# Substitutions in an antibody Fv against a Streptomyces helix-hairpin-helix domain-containing protein

Target, the helix-hairpin-helix domain-containing protein: MPTPTAEELLASVSGLSPNQAQQIADHIDQCRDLLTAGTGMDTVQQHLKDQGVPIIRAILITTRLIGDHPSKLRAAREIVECSPARTPDTAPSRPKHPAP

Starting Fv, with heavy (HC) and light (LC) chains each numbered sequentially: VH: EVQLVQSGAEVKKPGSSVKVSCKASGGSSSEYAISWVRQAPGQGLEWMGVIFPELGQTNYAQKFQGRVTITADESTSTAYMELSSLRSEDTAVYYCARSPLFDTNLRYWGQGTLVTVSS VL: NFMLTQPHSVSESPGKTVTISCTRSSGSITSSYVQWYQQRPGSAPTTVIYENNKRPSGVPDRFSGSIDSSSNSASLTISGLKTEDEADYYCQSFDDYGLDAVFGGGTKLTVL

The predicted pose of the binder on its target:
């Protein structure tokens, strides 16, 4: 059976396969555990970067980490794009695929 | 639902650039992606790239990296694809296609824009 | 990235059944949903199957889609063939992150 987080994604985000929804759900649950442990959002974004999660996927994940908000997609975009993990001048980059 | 209307056919010389527009009308969703797909005469469909306007993100097929620029103007519901350094092999019908954000189905297609590159 | 390989052409008689294959070259066919598009000459493609096996409104139930994990392939099956089914058919999928789309090479269906 899919987890509750994966079921919510399948109901709310069209076009995700069950495998994709469960993978995203696993990342969401990992990130929620990190936040509950008090590590902060910058650590969450670094974790996602280290796992090779691309920016667009990290935005979706982050929408599930912040509270309900009419502009939560834009808020999540700002969190991800402005994080030290994703800012070129402040953090080392980890490639998703082998570098050329 | 959503209708996509593209700009008209163009004839271009090698080495020049073309910019094709894709205007959306209808529908109620603001969360979407716009893909660009081309088809050379007698050939198959070839994906060029995607823009996620609300996310400010684009991704280009490796073949077109450095030559294609995809942009969007949300105030006019219009996406644009610009292809530079045109060659005769770029002669094709260029389609825009729209999908819900994160959806894999290219649900709505424009009518296509013929771009002919000839000397 | 991966490739999706389709037969170049298939043909069959009216009333019969045809199956068009779409084989994924690397990674699993089940990683992302597969779509099928029909394209008639001079027209934009239209979706006939999405999410592996679902039909959009208006697509007759003689169109069906399936996945075969063991051959790493998707299939479009058209039963009760009609002459209006004569078209080009493309399979399509995205990478796991929804960033890079891949089309099959296309299959020309002739109804004789």
């Amino acid at each position: 059976m899919p987890t509750p987080t994966a079921e919510e994604l399948l109901a709310s985000v069209s076009g995700l396969s069950p495998n994709q929804a469960q993978q995203i759900a696993d990342h969401i649950d990992q990130c929620r555990d990190l936040l509950t442990a008090g590590t902060g959002m910058d650590t969450v974004q670094q974790h996602l970067k280290d796992q090779g999660v691309p920016i667009i996927r990290a935005i979706l994940i982050t929408t599930r980490l912040i509270g309900d908000h009419p502009s939560k997609l834009r808020a999540a975009r700002e969190i991800v794009e402005c994080s030290p993990a994703r800012t070129p001048d402040t953090a080392p980059s980890r490639p998703k695929h082998p570098a050329p | 639902e959503v209708q996509l209307v593209q700009s008209g056919a163009e004839v271009k010389k090698p080495g020049s650039s073309v910019k094709v527009s894709c205007k959306a009308s209808g529908g109620s969703s603001s969360e979407y992606a716009i893909s660009w797909v081309r088809q050379a005469p007698g050939q198959g469909l070839e994906w060029m790239g995607v823009i996620f306007p609300e996310l400010g993100q684009t991704n280009y097929a490796q073949k077109f990296q450095g030559r294609v620029t995809i942009t969007a103007d949300e105030s006019t519901s219009t996406a644009y694809m610009e292809l530079s350094s045109l060659r005769s092999e770029d002669t094709a019908v260029y389609y825009c296609a729209r999908s819900p954000l994160f959806d894999t189905n290219l649900r709505y297609w424009g009518q296509g824009t013929l771009v002919t590159v000839s000397s | 990235n991966f490739m999706l390989t389709q037969p170049h052409s298939v043909s069959e008689s009216p009333g019969k059944t045809v199956t068009i294959s779409c084989t994924r070259s690397s990674g699993s066919i089940t990683s992302s949903y597969v779509q099928w598009y029909q394209q008639r000459p001079g027209s934009a493609p239209t979706t006939v199957i999405y999410e592996n096996n679902k039909r959009p409104s208006g697509v007759p139930d003689r169109f069906s889609g399936s996945i075969d994990s063991s051959s790493n392939s998707a299939s479009l099956t058209i039963s009760g063939l009609k002459t209006e089914d004569e078209a080009d058919y493309y399979c399509q999928s995205f990478d796991d992150y929804g960033l890079d789309a891949v089309f099959g090479g296309g299959t020309k269906l002739t109804v004789l």

Every structure and binding outcome described here was computed, not measured.

## LC Phe94Ala

LC Phe94Ala, in CDR-L3, was predicted to be beneficial and entered the parent sequence. Neither residue touched the target consistently, but target Gln20 exchanged a hydrogen bond with the LC Asp96 backbone for one with LC Ser32. Removing the ring may have let the loops settle differently.

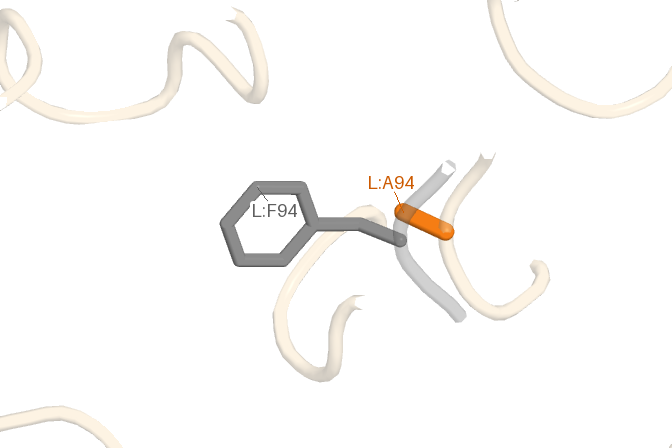
LC Phe94Ala (old side chain gray, new orange), with no target residue (blue in other close-ups) near enough to draw. Throughout, dashed lines are the polar contacts of just the one model drawn; the text counts only contacts that most of the models share.

## HC Gln57Asp

Predicted binding was much weaker with HC Gln57Asp in CDR-H2. Glutamine had rested against target Ile55 and Ile56 and hydrogen-bonded to target Glu81. The variant could not be placed reliably, perhaps because aspartate repelled that glutamate.

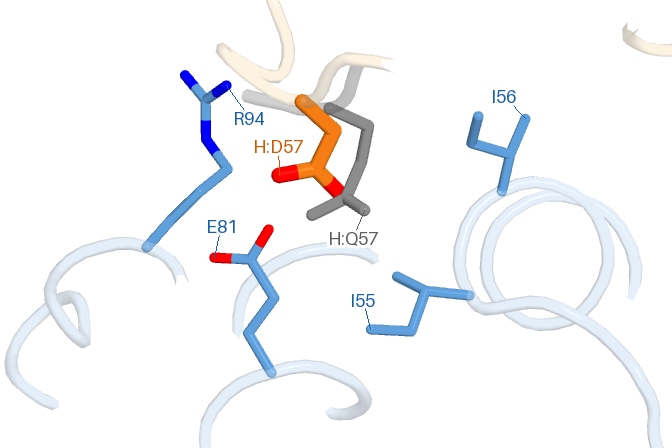
HC Gln57Asp overlaid on the parent's pose, with target Ile55, Ile56 and Glu81.

## LC Tyr97Asn

In CDR-L3, LC Tyr97Asn was expected to hurt considerably. Tyrosine had lain against target Pro54 and Arg57 and hydrogen-bonded to the target Gly52 backbone. Asparagine kept the Pro54 contact and a backbone hydrogen bond to Arg57, but was probably too short for the rest.

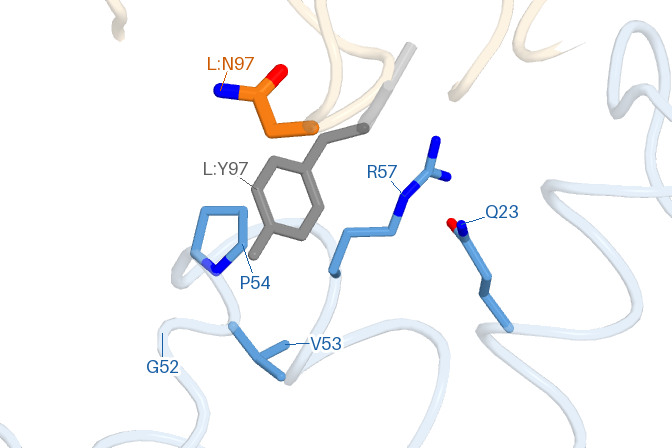
LC Tyr97Asn beside target Gly52, Pro54 and Arg57.

## HC Glu31Arg/LC Ser32Gly

Combining HC Glu31Arg in CDR-H1 with LC Ser32Gly in CDR-L1 was predicted to be strongly deleterious. Arginine preserved the contact with target Leu73, whereas glycine lost serine's hydrogen bond to target Gln20. This variant alone could not separate their effects.

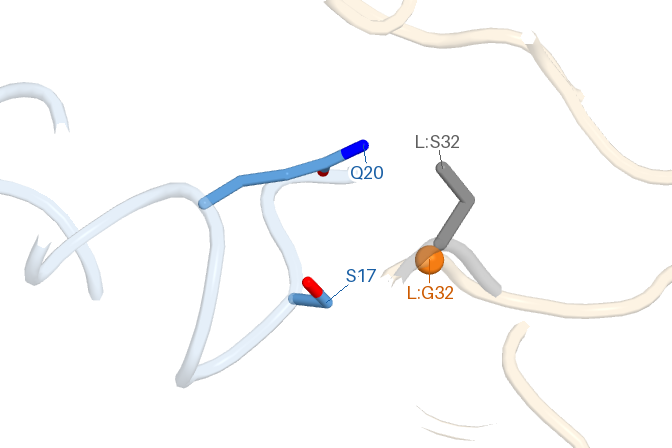
LC Ser32Gly near target Ser17 and Gln20.

## LC Gly98Tyr

LC Gly98Tyr, in CDR-L3, made predicted binding far weaker. Glycine had only grazed target Gln20 and Arg57. Tyrosine reached target Pro54, Lys96, His97 and Pro98, but neighboring LC Tyr97 lost its backbone hydrogen bond to Arg57. The added bulk may have distorted a loop that relied on glycine's flexibility.

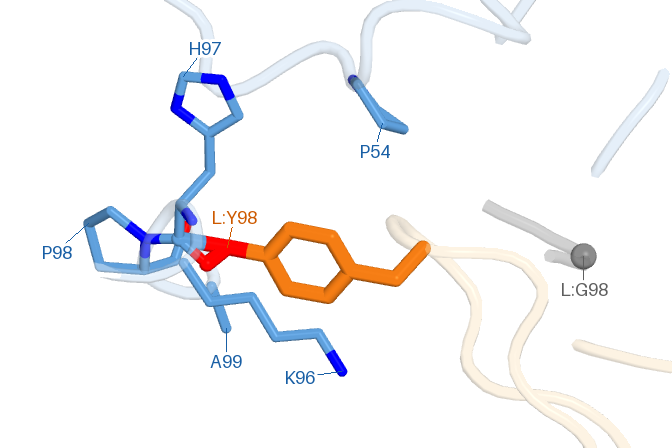
LC Gly98Tyr, with the parent overlaid on the new pose, near target Pro54, Lys96, His97 and Pro98.

## LC Ser32Glu

The CDR-L1 substitution LC Ser32Glu was expected to hurt greatly. Serine had hydrogen-bonded to target Gln20, and the variant gave no dependable binding geometry. A longer, charged side chain may not fit where the small hydroxyl did.

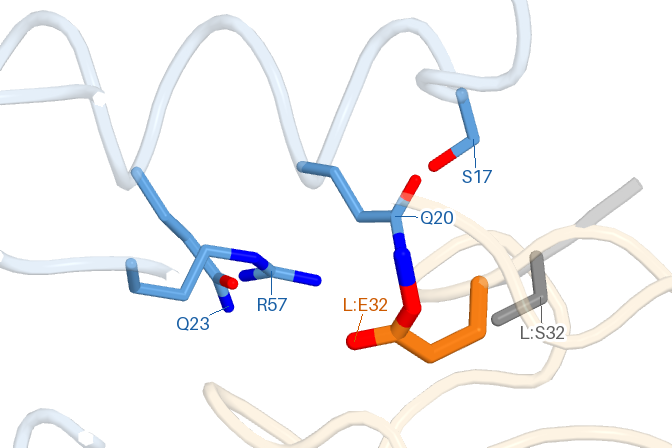
LC Ser32Glu with target Ser17, Gln20, Gln23 and Arg57.

## HC Glu31Tyr

HC Glu31Tyr, in CDR-H1, was predicted to be highly deleterious. Tyrosine touched target Leu73, as glutamate had, but HC Leu55 lost its own contact with that residue. The ring may have crowded a shared site.

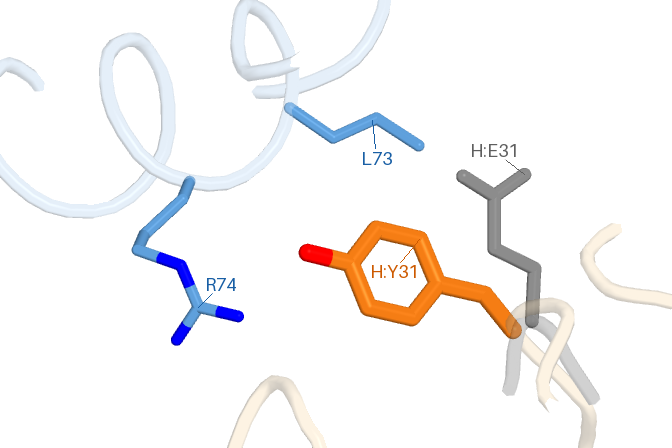
HC Glu31Tyr beside target Leu73 and Arg74.

## HC Gln57Met

With HC Gln57Met, predicted binding was much weaker. Methionine retained the contacts with target Ile55 and Ile56 and reached Ile59, but touched Glu81 without hydrogen-bonding to it. HC Leu55 shifted from target Ile59 to Arg77, and hydrogen bonds from the HC Glu54 backbone and LC Ser32 disappeared. Nonpolar contact apparently could not replace the polar pairing.

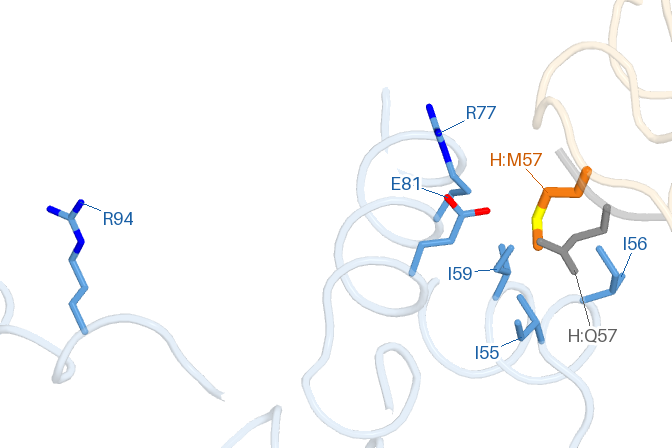
HC Gln57Met among target Ile55, Ile56, Ile59 and Glu81.

## HC Gln57Arg

HC Gln57Arg was expected to help and joined LC Phe94Ala in the parent sequence. Arginine still lay against target Ile55 and Ile56, while the hydrogen bond to target Glu81 became a salt bridge. Its aliphatic stem and positive tip probably suited this mixed hydrophobic and acidic surface.

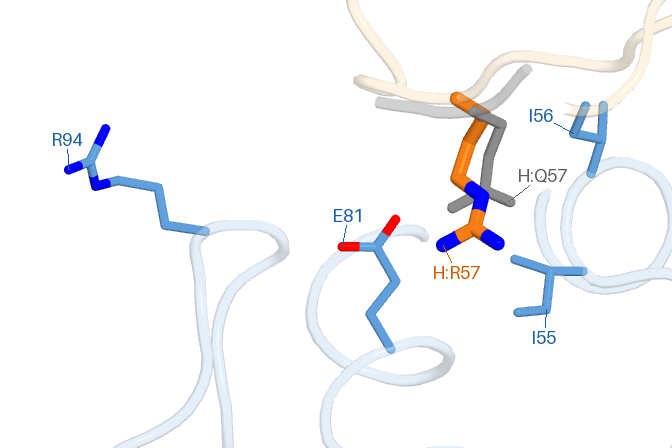
HC Gln57Arg with target Ile55, Ile56 and Glu81.

## HC Arg57Leu/LC Tyr33Phe

The pair HC Arg57Leu/LC Tyr33Phe was predicted to be markedly deleterious. Leucine kept target Ile55 but lost Ile56 and the Glu81 salt bridge. In CDR-L1, phenylalanine still covered the target loop from Gly15 to Pro18, but lacked the hydroxyl that had bonded to the Leu16 backbone. HC Glu54 also released target Leu73 and Arg77. Either substitution could have been responsible.

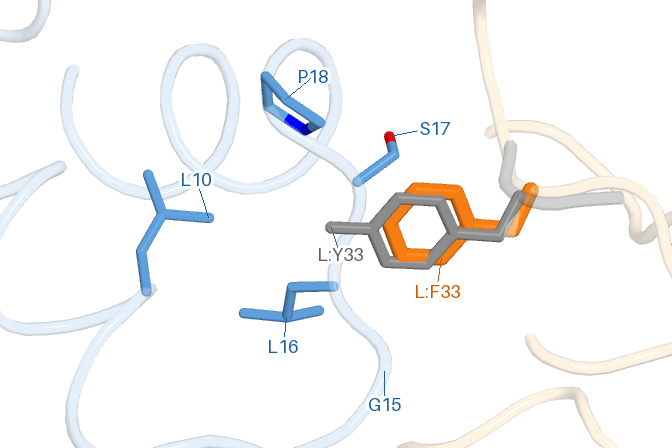
LC Tyr33Phe against target Gly15, Leu16, Ser17 and Pro18.

## LC Asp96Trp/Tyr97Arg

Together in CDR-L3, LC Asp96Trp/Tyr97Arg gave far weaker predicted binding. Tryptophan engaged target Gln20 and Arg57, which aspartate had only brushed, but arginine kept just target Pro54 among tyrosine's partners. Losses elsewhere included the salt bridge from HC Glu54 to target Arg74 and a hydrogen bond from LC Thr30 to target Asn19. Repulsion from target Arg57 may have contributed, although neither substitution was tested alone.

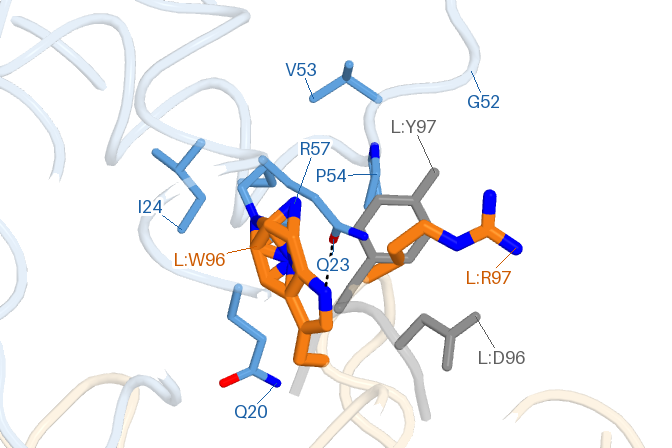
LC Asp96Trp/Tyr97Arg near target Gln20, Gly52, Pro54 and Arg57.

## HC Asn59Trp

HC Asn59Trp, in CDR-H2, was expected to hurt substantially. Asparagine had made only marginal contact with target Ile56, and the variant's placement was uncertain. There may have been too little room for an indole ring.

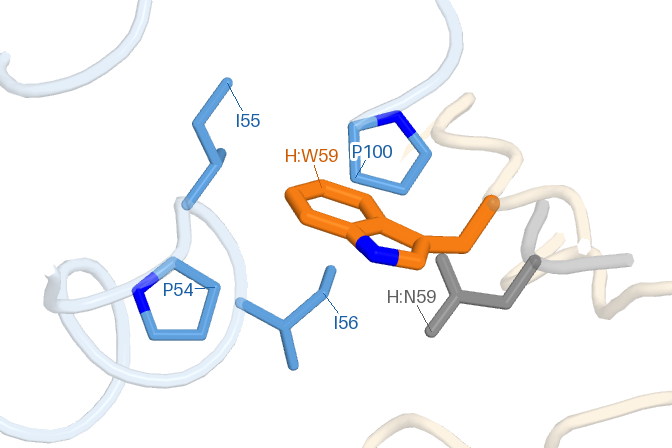
HC Asn59Trp near target Pro54, Ile55 and Ile56.

## HC Phe52Leu/Asp103Pro

Predicted binding became much weaker with HC Phe52Leu/Asp103Pro. In CDR-H2, leucine maintained contact with target Ile56. In CDR-H3, proline met target Gly15 and Leu16 but lost aspartate's hydrogen bond to Ser14. HC Glu54 also lost its bonds to target Arg74 and Arg77. These polar losses offered a plausible explanation, without isolating either substitution.

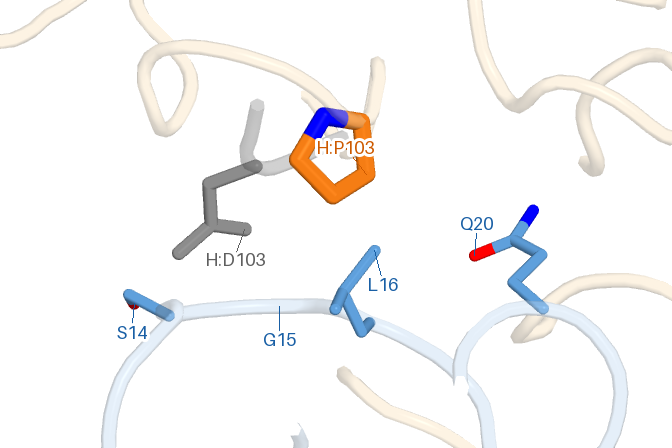
HC Asp103Pro beside target Ser14, Gly15 and Leu16.

## LC Ser32Gly

On its own, LC Ser32Gly was predicted to be strongly deleterious. Glycine only skimmed target Ser17 and Gln20, and the hydrogen bond to Gln20 was gone, suggesting that serine's hydroxyl mattered. This substitution could therefore account for the earlier paired result, leaving the effect of HC Glu31Arg unknown.

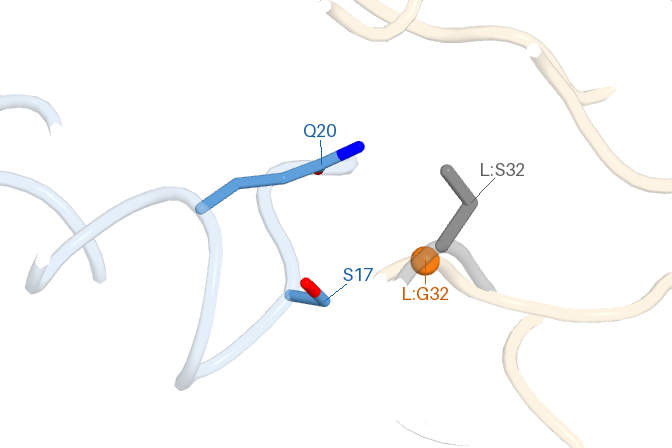
LC Ser32Gly with target Ser17 and Gln20.

## HC Phe52Tyr/Gly56Arg

HC Phe52Tyr/Gly56Arg, in CDR-H2, made predicted binding stronger, and both substitutions entered the parent sequence. Tyrosine preserved the aromatic contact with target Ile56. Arginine lay against target Arg77, which glycine had scarcely reached. Arginines can stack despite their like charges, so the added contact may have outweighed repulsion, but neither substitution could be credited separately.

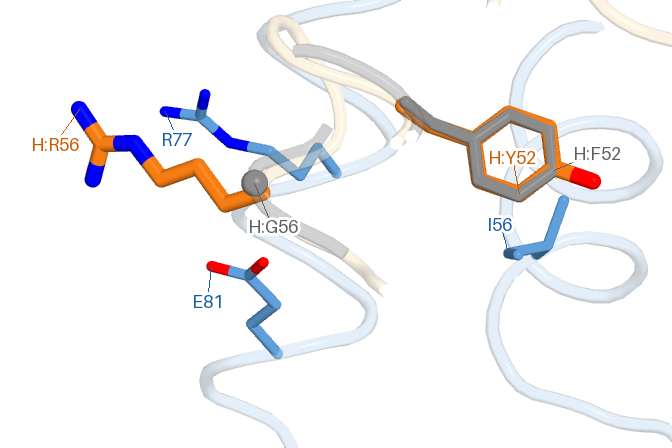
HC Phe52Tyr/Gly56Arg with target Ile56, Arg77 and Glu81.

## HC Leu101Phe

In CDR-H3, HC Leu101Phe was expected to hurt, though less severely than the other rejected variants. Both side chains contacted target Leu73, but HC Arg56 no longer rested against target Arg77. The larger side chain may have shifted the fit along that helix.

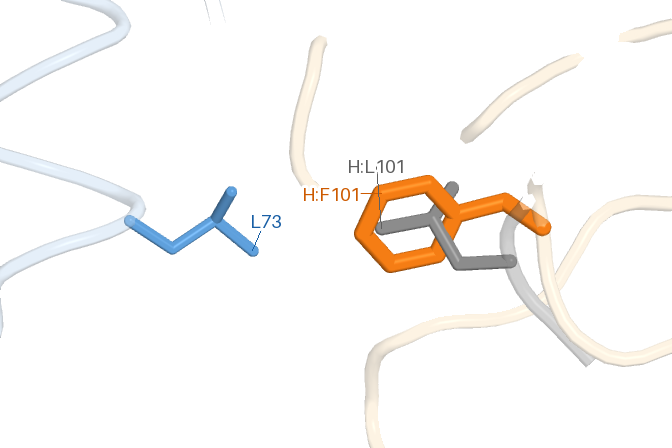
HC Leu101Phe beside target Leu73.

## The final design and what the predictions favor

The best design combined HC Phe52Tyr/Gly56Arg/Gln57Arg with LC Phe94Ala. Its interface was modelled confidently, and predicted binding was far stronger than for the starting Fv.

Final sequence: VH: EVQLVQSGAEVKKPGSSVKVSCKASGGSSSEYAISWVRQAPGQGLEWMGVIYPELRRTNYAQKFQGRVTITADESTSTAYMELSSLRSEDTAVYYCARSPLFDTNLRYWGQGTLVTVSS VL: NFMLTQPHSVSESPGKTVTISCTRSSGSITSSYVQWYQQRPGSAPTTVIYENNKRPSGVPDRFSGSIDSSSNSASLTISGLKTEDEADYYCQSADDYGLDAVFGGGTKLTVL

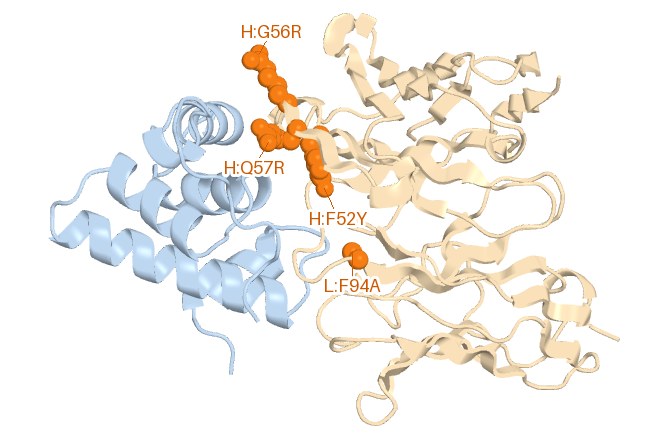
The final complex, with the target pale blue, the binder pale orange and side chains differing from the start as orange spheres.

On the target's helices, the predictions favor hydrophobic coverage: an aromatic ring at HC 52 and HC Phe102 against target Ile56, with leucines at HC 55 and 101 against target Leu73. HC Leu55 and Phe102 were never varied, so their roles rest on modelled contacts alone. At HC 57 they favor a long hydrogen-bond donor, preferably arginine, although its salt bridge to target Glu81 was absent from the final model. HC Arg56 is supported only alongside HC Tyr52.

Around the target's loops and adjoining helix ends, they favor serine at LC 32 for target Gln20 and tyrosine at LC 97 for target Gly52, Pro54 and Arg57. Paired substitutions give more tentative support to the hydrogen-bonding side chains of LC Tyr33 and HC Asp103. Away from direct contact, alanine is preferred to phenylalanine at LC 94.

The predictions disfavor acidic or purely nonpolar residues at HC 57, glycine or glutamate at LC 32, and bulky aromatic rings at HC 31, HC 59, HC 101 and LC 98.